# Mutations in a nanobody modelled against a putative pterin-4-alpha-carbinolamine dehydratase

Target, a putative bacterial pterin-4-alpha-carbinolamine dehydratase: MKTPLLSSEELTASLATLNGWAVEGKEIVKTFKFAAYLAGIDFVSKLGHAAEAMNHHPDLIVGWRKVTVKLSTHSAGGLTELDLTLAREAEKIASA

Starting nanobody, numbered sequentially along the chain: EVQLVESGGGLVQAGGSLRLSCVASGITLSTNTLAWYRQPPGNERDWVATIYDGTTLYADSVKGRFTVSRDNAKNTLYLQMNSLEPEDTATYYCWDVRARIWGQGTLVTVSS

In silico complex, binder last:
Amino acid sequence: MKTPLLSSEELTASLATLNGWAVEGKEIVKTFKFAAYLAGIDFVSKLGHAAEAMNHHPDLIVGWRKVTVKLSTHSAGGLTELDLTLAREAEKIASA
Amino acid sequence: EVQLVESGGGLVQAGGSLRLSCVASGITLSTNTLAWYRQPPGNERDWVATIYDGTTLYADSVKGRFTVSRDNAKNTLYLQMNSLEPEDTATYYCWDVRARIWGQGTLVTVSS
């Protein structure tokens, strides 16, 4: 077992710096909004490449000029540093 | 026909540095999403670092100490490892996301 679950303290501290992410059960979730539909598609494409390279995959729900990102580490039964790494990358991609 | 070959591993004392190389043949790395993984003795492979579209990502355990980069002219991916710790001891692999190919690995041993 290489990637441990985040403690409640670690999660709370990390989410304090990640505006707009909500804890929903064993997942963290955020919906990103975009000025154009293709900006959302581009966001999904970029995040997908990072996810595949990490072998850690969010659920992505693409709507009209918005994308909902759901992150969890199913093999660990909760949230790990990998979920936070992709959440931070999603923020970076969305703000670029 | 398509290969990734890692090199640059070896024995190094804690606090030291190593630079790993991953040379590709049969494919061009310049447009690919590329990653470094490592497999500590007796453990599964863990993600270390990724480079894609001008962006780099790092596992928390190596952030600030390791730097991934790419030289497109040499079709080579690099991992600069500084401030090495015994916990960094592992076989290091490069991974090409699109081609879905691993290299053979290069062993890094960090002694205290």
């Amino acid at each position: 077992m290489k990637t441990p679950l985040l403690s409640s303290e670690e999660l709370t501290a990390s989410l304090a710096t990640l505006n707009g992410w909500a804890v929903e059960g064993k997942e963290i979730v955020k919906t990103f909004k975009f000025a154009a539909y293709l900006a959302g598609i581009d966001f999904v494409s970029k995040l997908g490449h990072a996810a595949e390279a990490m072998n850690h995959h969010p659920d992505l729900i693409v709507g009209w000029r918005k994308v909902t990102v759901k992150l969890s580490t199913h093999s660990a039964g909760g949230l790990t540093e990998l979920d936070l790494t992709l959440a931070r990358e999603a923020e970076k991609i969305a703000s670029a | 026909e398509v290969q990734l070959v890692e090199s640059g591993g070896g024995l190094v004392q804690a606090g030291g540095s190593l630079r790993l190389s991953c040379v590709a043949s049969g494919i061009t790395l310049s447009t690919n999403t590329l990653a470094w993984y490592r497999q500590p003795p007796g453990n599964e492979r863990d993600w270390v670092a990724t480079i894609y579209d001008g962006t780099t990502l790092y596992a928390d355990s190596v952030k600030g100490r390791f730097t991934v980069s790419r030289d497109n002219a040499k079709n080579t991916l690099y991992l600069q490892m500084n401030s090495l710790e015994p916990e960094d001891t592992a076989t290091y692999y490069c991974w090409d996301v699109r081609a879905r190919i691993w290299g053979q690995g290069t062993l890094v041993t960090v002694s205290s």

All structures and binding outcomes described here were predicted, and none were measured.

Step 1. Given Tyr52Glu + Tyr58Ile, the model expected diminished binding. The mutations replaced two aromatic residues in the binder's CDR2 with an acid and a branched aliphatic side chain. Neither the starting design nor the variant could be placed reliably on the target, so no contact explained the decline. The starting design remained the baseline.

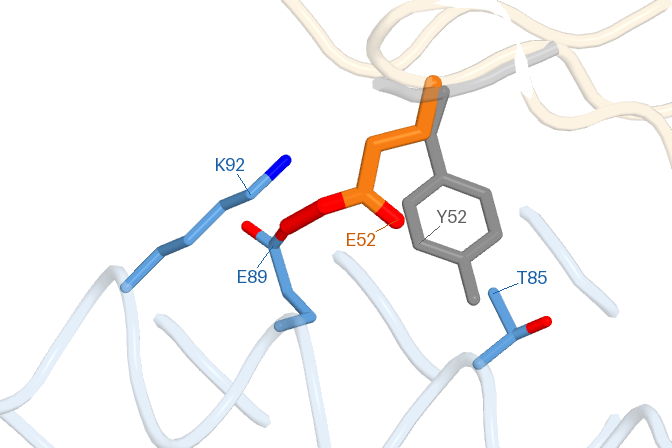
Tyr52Glu near target Thr85, Glu89 and Lys92, with the old binder overlaid on the new pose (in all close-ups, old side chain gray, new side chain orange, target residues blue). Only one of the repeated predictions is pictured each time, with dashes for its possible hydrogen bonds; only those that persist from model to model count as bonds in the text.

Step 2. Under Ala35Tyr + Leu57Trp, interaction with the target was predicted to be disfavoured. Both mutations added aromatic bulk, one in CDR1 and one in CDR2. The binding position stayed uncertain, leaving no dependable contacts to compare, and the pair was discarded.

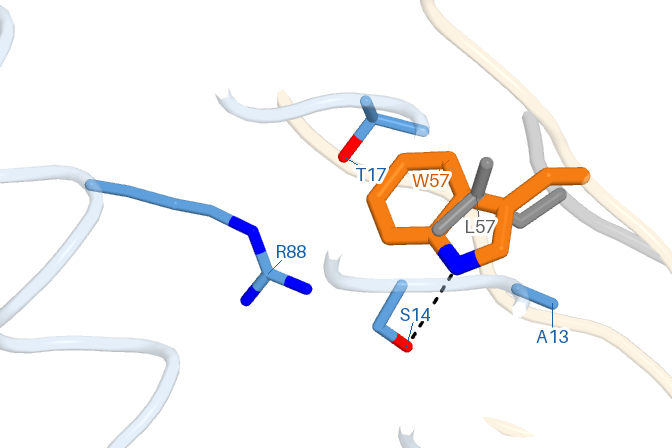
Leu57Trp near target Ala13, Ser14, Thr17 and Arg88, with the old binder overlaid on the new pose.

Step 3. The Leu29Ile mutation seemed to help predicted binding, and it became part of the baseline. The nanobody now adopted a credible pose, although Ile29 in CDR1 made no consistent contact with the target. Any benefit was therefore probably indirect. Moving the side-chain branch closer to the backbone may have altered how the loop settled.

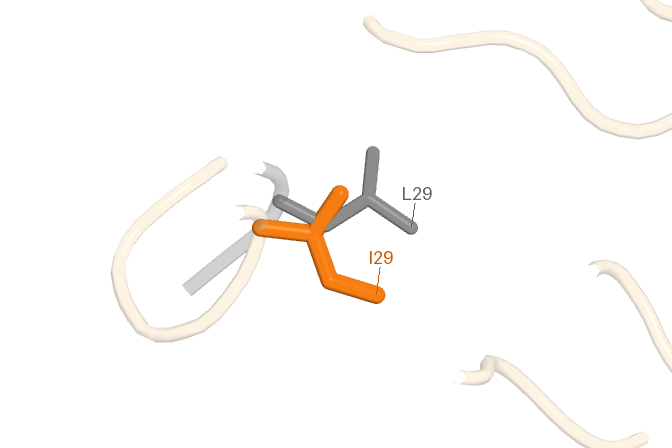
Leu29Ile, with no target residue close enough to be drawn.

Step 4. The binder was changed by Tyr52Met + Trp95Arg, and the computed outcome was a large decline. In the baseline, Tyr52 lay against target Lys46, His49, Ala50 and Glu89 and hydrogen-bonded to Glu89, while Trp95 in CDR3 only grazed target Glu52 and Ala53. The variant had no dependable pose and was dropped. Losing the tyrosine's ring and hydroxyl was a plausible cause, but the new arginine could also have contributed.

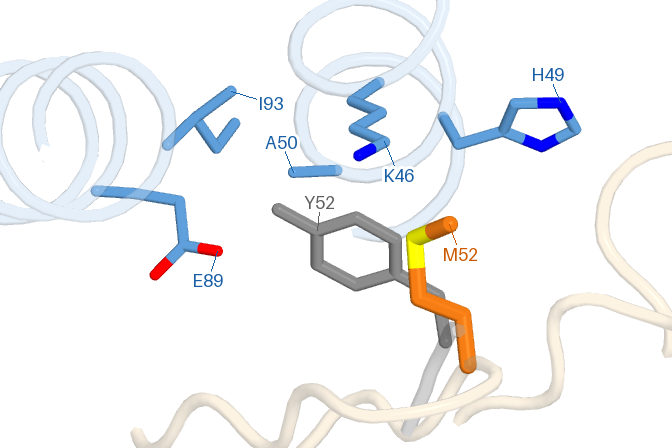
Tyr52Met with target Lys46, His49, Ala50, Glu89 and Ile93, the variant overlaid on the earlier design's pose.

Step 5. For Thr28Asp + Thr50Val, predicted binding was higher, and both mutations were carried forward. Binder position 28 in CDR1 had no stable target contact before or after. Position 50 in CDR2 rested on target Ala53 in both designs. Valine resembles threonine in shape but has a methyl in place of the hydroxyl, which may have better suited the nonpolar alanine. The two contributions were not separated.

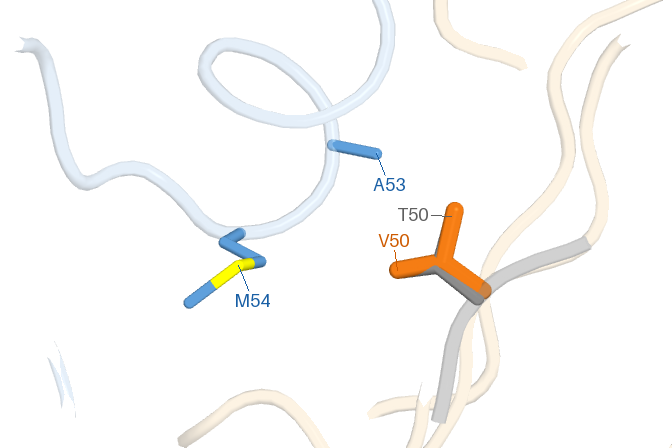
Thr50Val with target Ala53 and Met54.

Step 6. Given Thr33Gln, the model expected greatly diminished binding. Thr33 in the binder's CDR1 had both packed against and hydrogen-bonded to target His49. Glutamine can also form hydrogen bonds, but its polar group sits farther from the backbone and may not have fitted this close contact. The pose became uncertain, and threonine was kept.

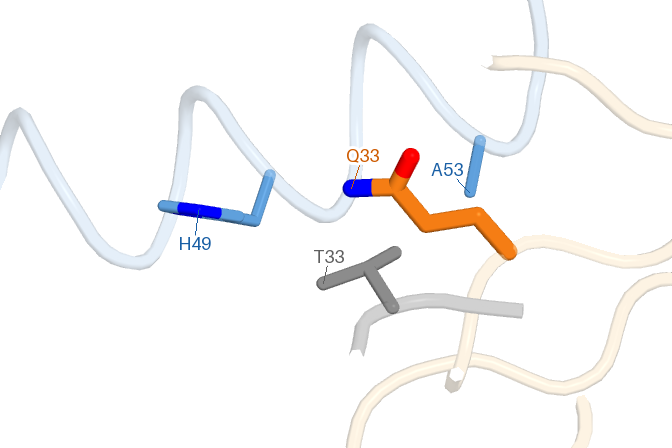
Thr33Gln with target His49 and Ala53.

Step 7. Under Val97Phe, interaction was predicted to be strongly disfavoured. Val97 in the binder's CDR3 had sat against Glu52 and Ala53 on a target helix, whereas the variant could not be positioned with any certainty. The ring was probably too large for the space against that helix. The baseline was unchanged.

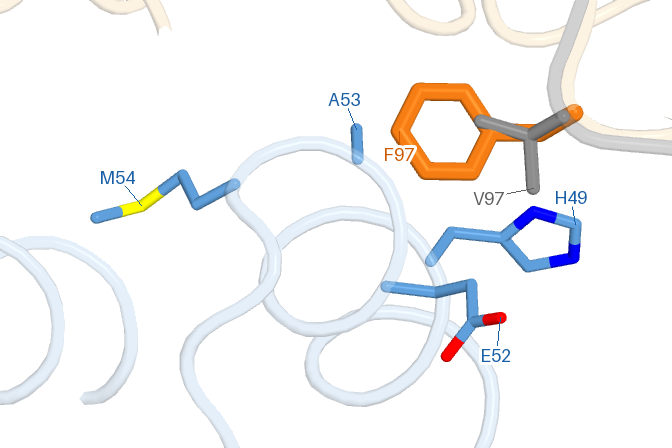
Val97Phe with target His49, Glu52, Ala53 and Met54, the variant overlaid on the earlier design's pose.

Step 8. The Thr55Phe mutation seemed to help predicted binding greatly, and it joined the baseline. Thr55 in CDR2 had hydrogen-bonded to target Lys92. Phe55 instead packed against Lys46, Lys92, Ile93 and Ala96, a patch where the lysines' hydrocarbon stems probably extended the nonpolar surface. Elsewhere, binder Tyr52 gained contact with target Ile93, the backbone of binder Thr56 hydrogen-bonded to Lys92, and binder Leu57 lost contact with target Met54. The gain likely reflected broader packing, with Lys92 still having a polar partner.

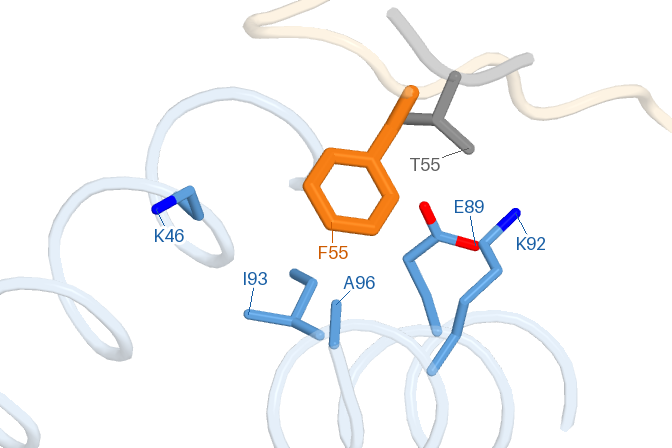
Thr55Phe with target Lys46, Glu89, Lys92, Ile93 and Ala96.

Step 9. The binder was changed by Asp53Asn, and the computed outcome was a large decline. Asp53 in CDR2 had packed against target Lys46 and formed a salt bridge with it. Asn53, similar in size but neutral, kept the packing and lost the bridge. Removing that attraction with nothing to replace it was the likely cost, and aspartate was retained.

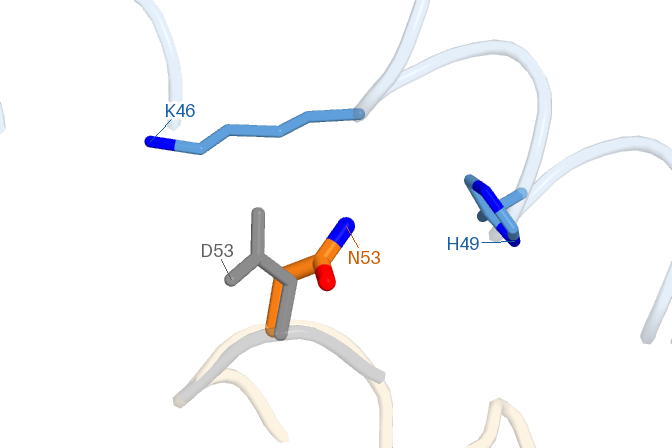
Asp53Asn with target Lys46 and His49.

Step 10. For Asp53Tyr + Phe55Tyr, predicted binding was roughly steady. Binder Tyr53 gave up the salt bridge but packed against target Lys46 and His49 and hydrogen-bonded to Ser45. Binder Tyr55 kept contact with target Lys92, Ile93 and Ala96 but not Lys46. The new contacts may have offset the lost charge, so an acid at binder position 53 was not indispensable, at least in this pairing. The variant was not adopted.

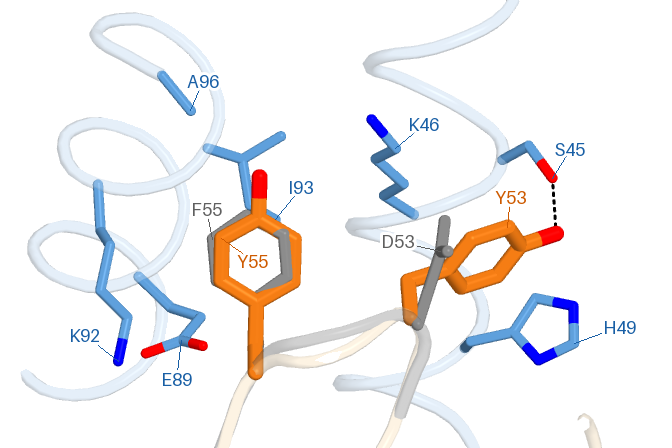
Asp53Tyr + Phe55Tyr with target Ser45, Lys46, His49, Glu89, Lys92, Ile93 and Ala96.

Step 11. Given Ala35Gly + Tyr52Leu, the model expected sharply diminished binding, and the pair was rejected. Binder Ala35 had only brushed target Ala53, while binder Tyr52 had packed against Lys46, His49, Ala50, Glu89 and Ile93 and hydrogen-bonded to Glu89. No reliable pose remained. Leucine could supply neither the flat ring nor the hydrogen bond, although glycine might also have loosened the binder's backbone.

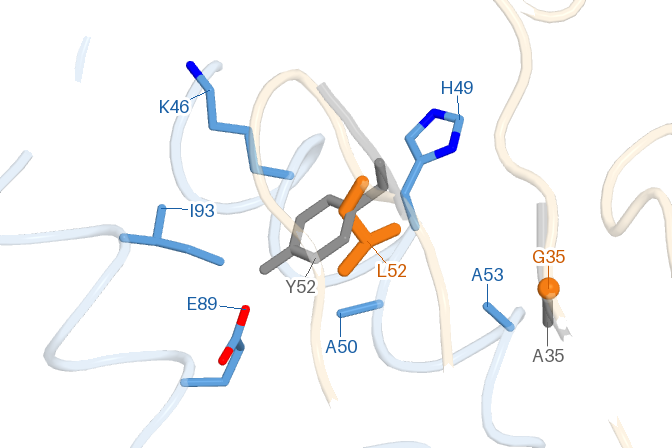
Ala35Gly + Tyr52Leu with target Lys46, His49, Ala50, Ala53, Glu89 and Ile93, the variant overlaid on the earlier design's pose.

Step 12. Under Thr56Glu, predicted interaction was essentially unaffected. This CDR2 residue hydrogen-bonded to target Lys92 through its backbone in both designs, which probably explained why the side chain mattered little. The added negative charge formed no salt bridge with the lysine, and the baseline kept Thr56.

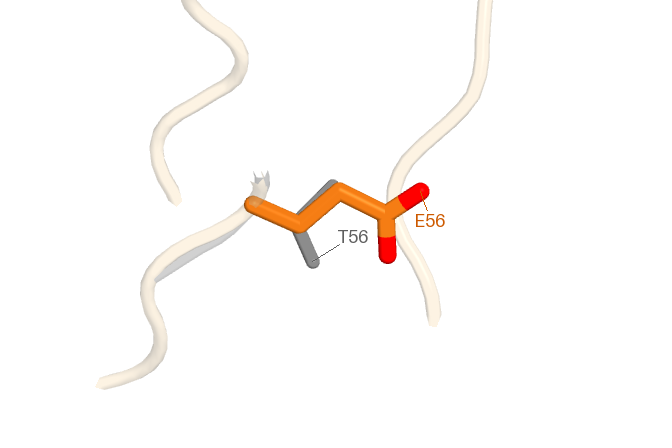
Thr56Glu, with no target residue close enough to be drawn.

Step 13. The Ala35Phe + Val97Trp pair seemed to hurt predicted binding severely and was discarded. Binder Ala35 had lightly touched target Ala53, and binder Val97 had packed against Glu52 and Ala53. With two large rings introduced near the same stretch of helix, the model found no convincing pose. Crowding was likely, in line with step 7, but the share due to Phe35 was unknown.

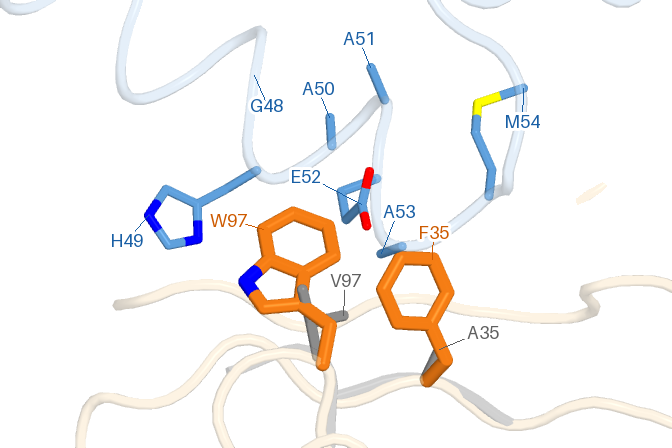
Ala35Phe + Val97Trp with target residues Gly48 through Met54, the variant overlaid on the earlier design's pose.

Step 14. The binder was changed by Thr33Ser, and the computed outcome was a decline. Ser33 preserved both the hydrogen bond and the packing with target His49, so the contacts alone did not explain the result. Threonine's extra methyl may have filled space or oriented the hydroxyl. Thr33 stayed, having outperformed both a longer and a smaller polar residue.

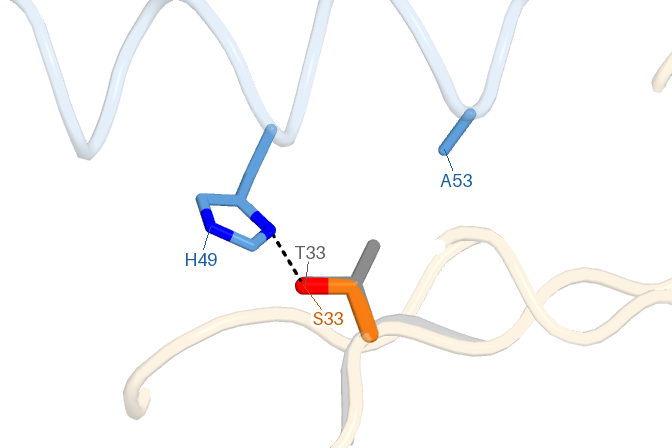
Thr33Ser with target His49 and Ala53.

Step 15. For Phe55Met, predicted binding was about level. Binder Met55 still packed against target Lys92 and Ile93, though it no longer reached Lys46 or Ala96. This suggested that hydrophobic coverage of Lys92 and Ile93 mattered more than an aromatic ring as such. Phe55 remained in the baseline.

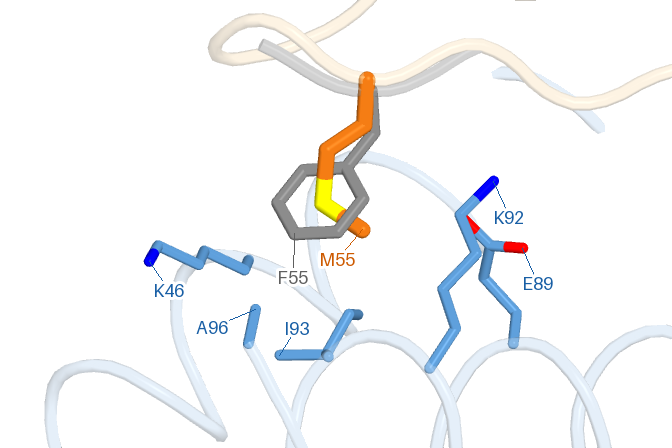
Phe55Met with target Lys46, Glu89, Lys92, Ile93 and Ala96.

Step 16. Given Val50Leu, the model expected much weaker binding. Binder Val50 had packed against target Ala53, and the leucine variant had no well-defined pose. Since both side chains are nonpolar, shape was the likelier cause: the longer leucine may have obstructed a close approach to the helix. Valine was kept.

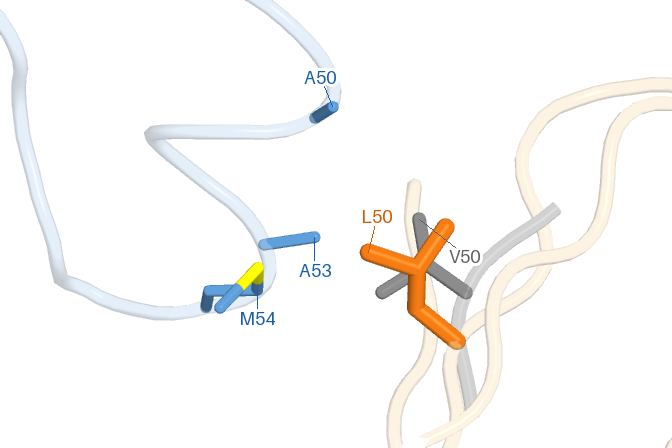
Val50Leu with target Ala50, Ala53 and Met54.

Step 17. Under Trp95Ile, predicted interaction was largely unaffected. Neither side chain at this CDR3 position made lasting contact with the target. Binder Leu57 regained its packing against target Met54, without a net benefit. The large ring at binder position 95 thus appeared dispensable, but the mutation was not carried forward.

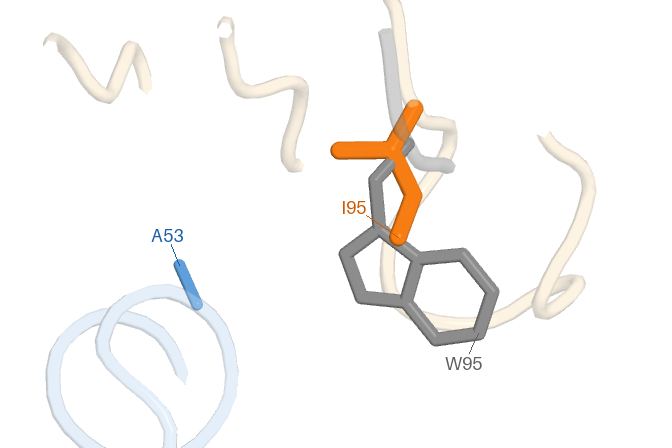
Trp95Ile with target Ala53.

Step 18. The Val50Ile + Thr56Pro pair seemed to hurt predicted binding greatly. Binder Val50 had contacted target Ala53, and the Thr56 backbone had hydrogen-bonded to target Lys92. The variant's placement was unreliable. Isoleucine added bulk where leucine had already been unfavourable, while proline restricts the backbone and lacks an amide hydrogen. Either could have been responsible, and neither was kept.

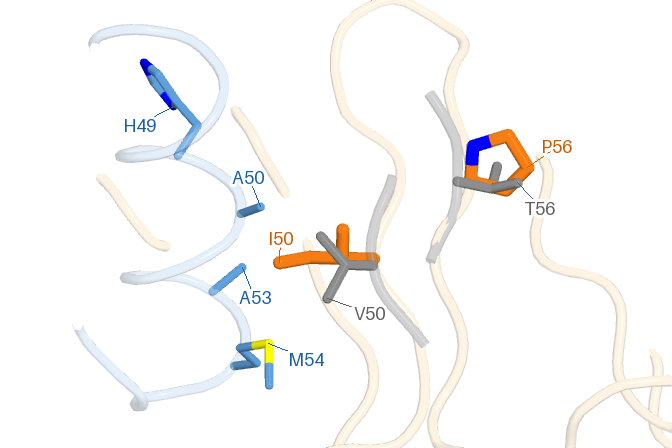
Val50Ile + Thr56Pro with target His49, Ala50, Ala53 and Met54, the variant overlaid on the earlier design's pose.

Step 19. The binder was changed by Leu57Phe, and the computed outcome was a large decline. Leu57 in CDR2 had packed against target Glu89, but the variant lacked a trustworthy pose. The wider, rigid ring may have fitted poorly against the helical surface, and leucine was retained.

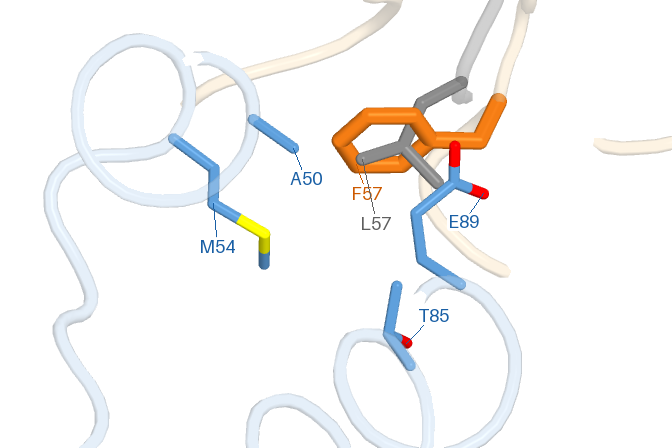
Leu57Phe with target Ala50, Met54, Thr85 and Glu89.

The best design overall was the baseline set in step 8, carrying Thr28Asp + Leu29Ile + Thr50Val + Thr55Phe. Its predicted binding was far better than that of the starting design, although the modelled interface was only moderately certain.

Final sequence: EVQLVESGGGLVQAGGSLRLSCVASGIDISTNTLAWYRQPPGNERDWVAVIYDGFTLYADSVKGRFTVSRDNAKNTLYLQMNSLEPEDTATYYCWDVRARIWGQGTLVTVSS

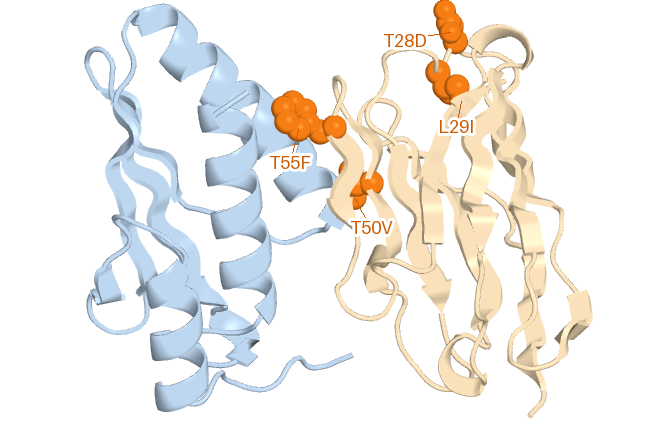
The final complex, with the target in pale blue, the binder in pale orange and side chains that differ from the start as orange spheres.

The predictions favoured a binder that covered a mostly helical face of the target, chiefly through CDR2. At binder position 55 they favoured a sizeable hydrophobic side chain, phenylalanine or methionine, over target Lys92 and Ile93. Binder Tyr52 supplied broad packing and a hydrogen bond to target Glu89. Every variant that replaced it fared worse, though each carried a second mutation. Binder position 53 suited aspartate, paired with target Lys46, while tyrosine was tolerated alongside Phe55Tyr. Position 56 bound target Lys92 through its backbone and accepted threonine or glutamate.

Around target His49, Glu52 and Ala53, the predictions favoured compact side chains: threonine at binder position 33 and valine at 50 and 97. Binder framework residues Tyr37 and Trp47 extended the modelled interface, the first at target Ala53 and the second at Met54, Leu82 and Thr85, and binder Arg100 formed a salt bridge with target Glu52. None of these three was varied, nor was binder Asp60, which sat near the like charge of target Glu81. Away from the interface, the predictions preferred isoleucine to leucine at binder position 29.

The predictions argued against added bulk at binder positions 33, 50, 57 and 97, against trimming Thr33 to serine, and against neutralising Asp53 without compensating contacts. Replacing binder Ala35 or introducing proline at 56 also appeared risky, although those mutations were seen only in pairs.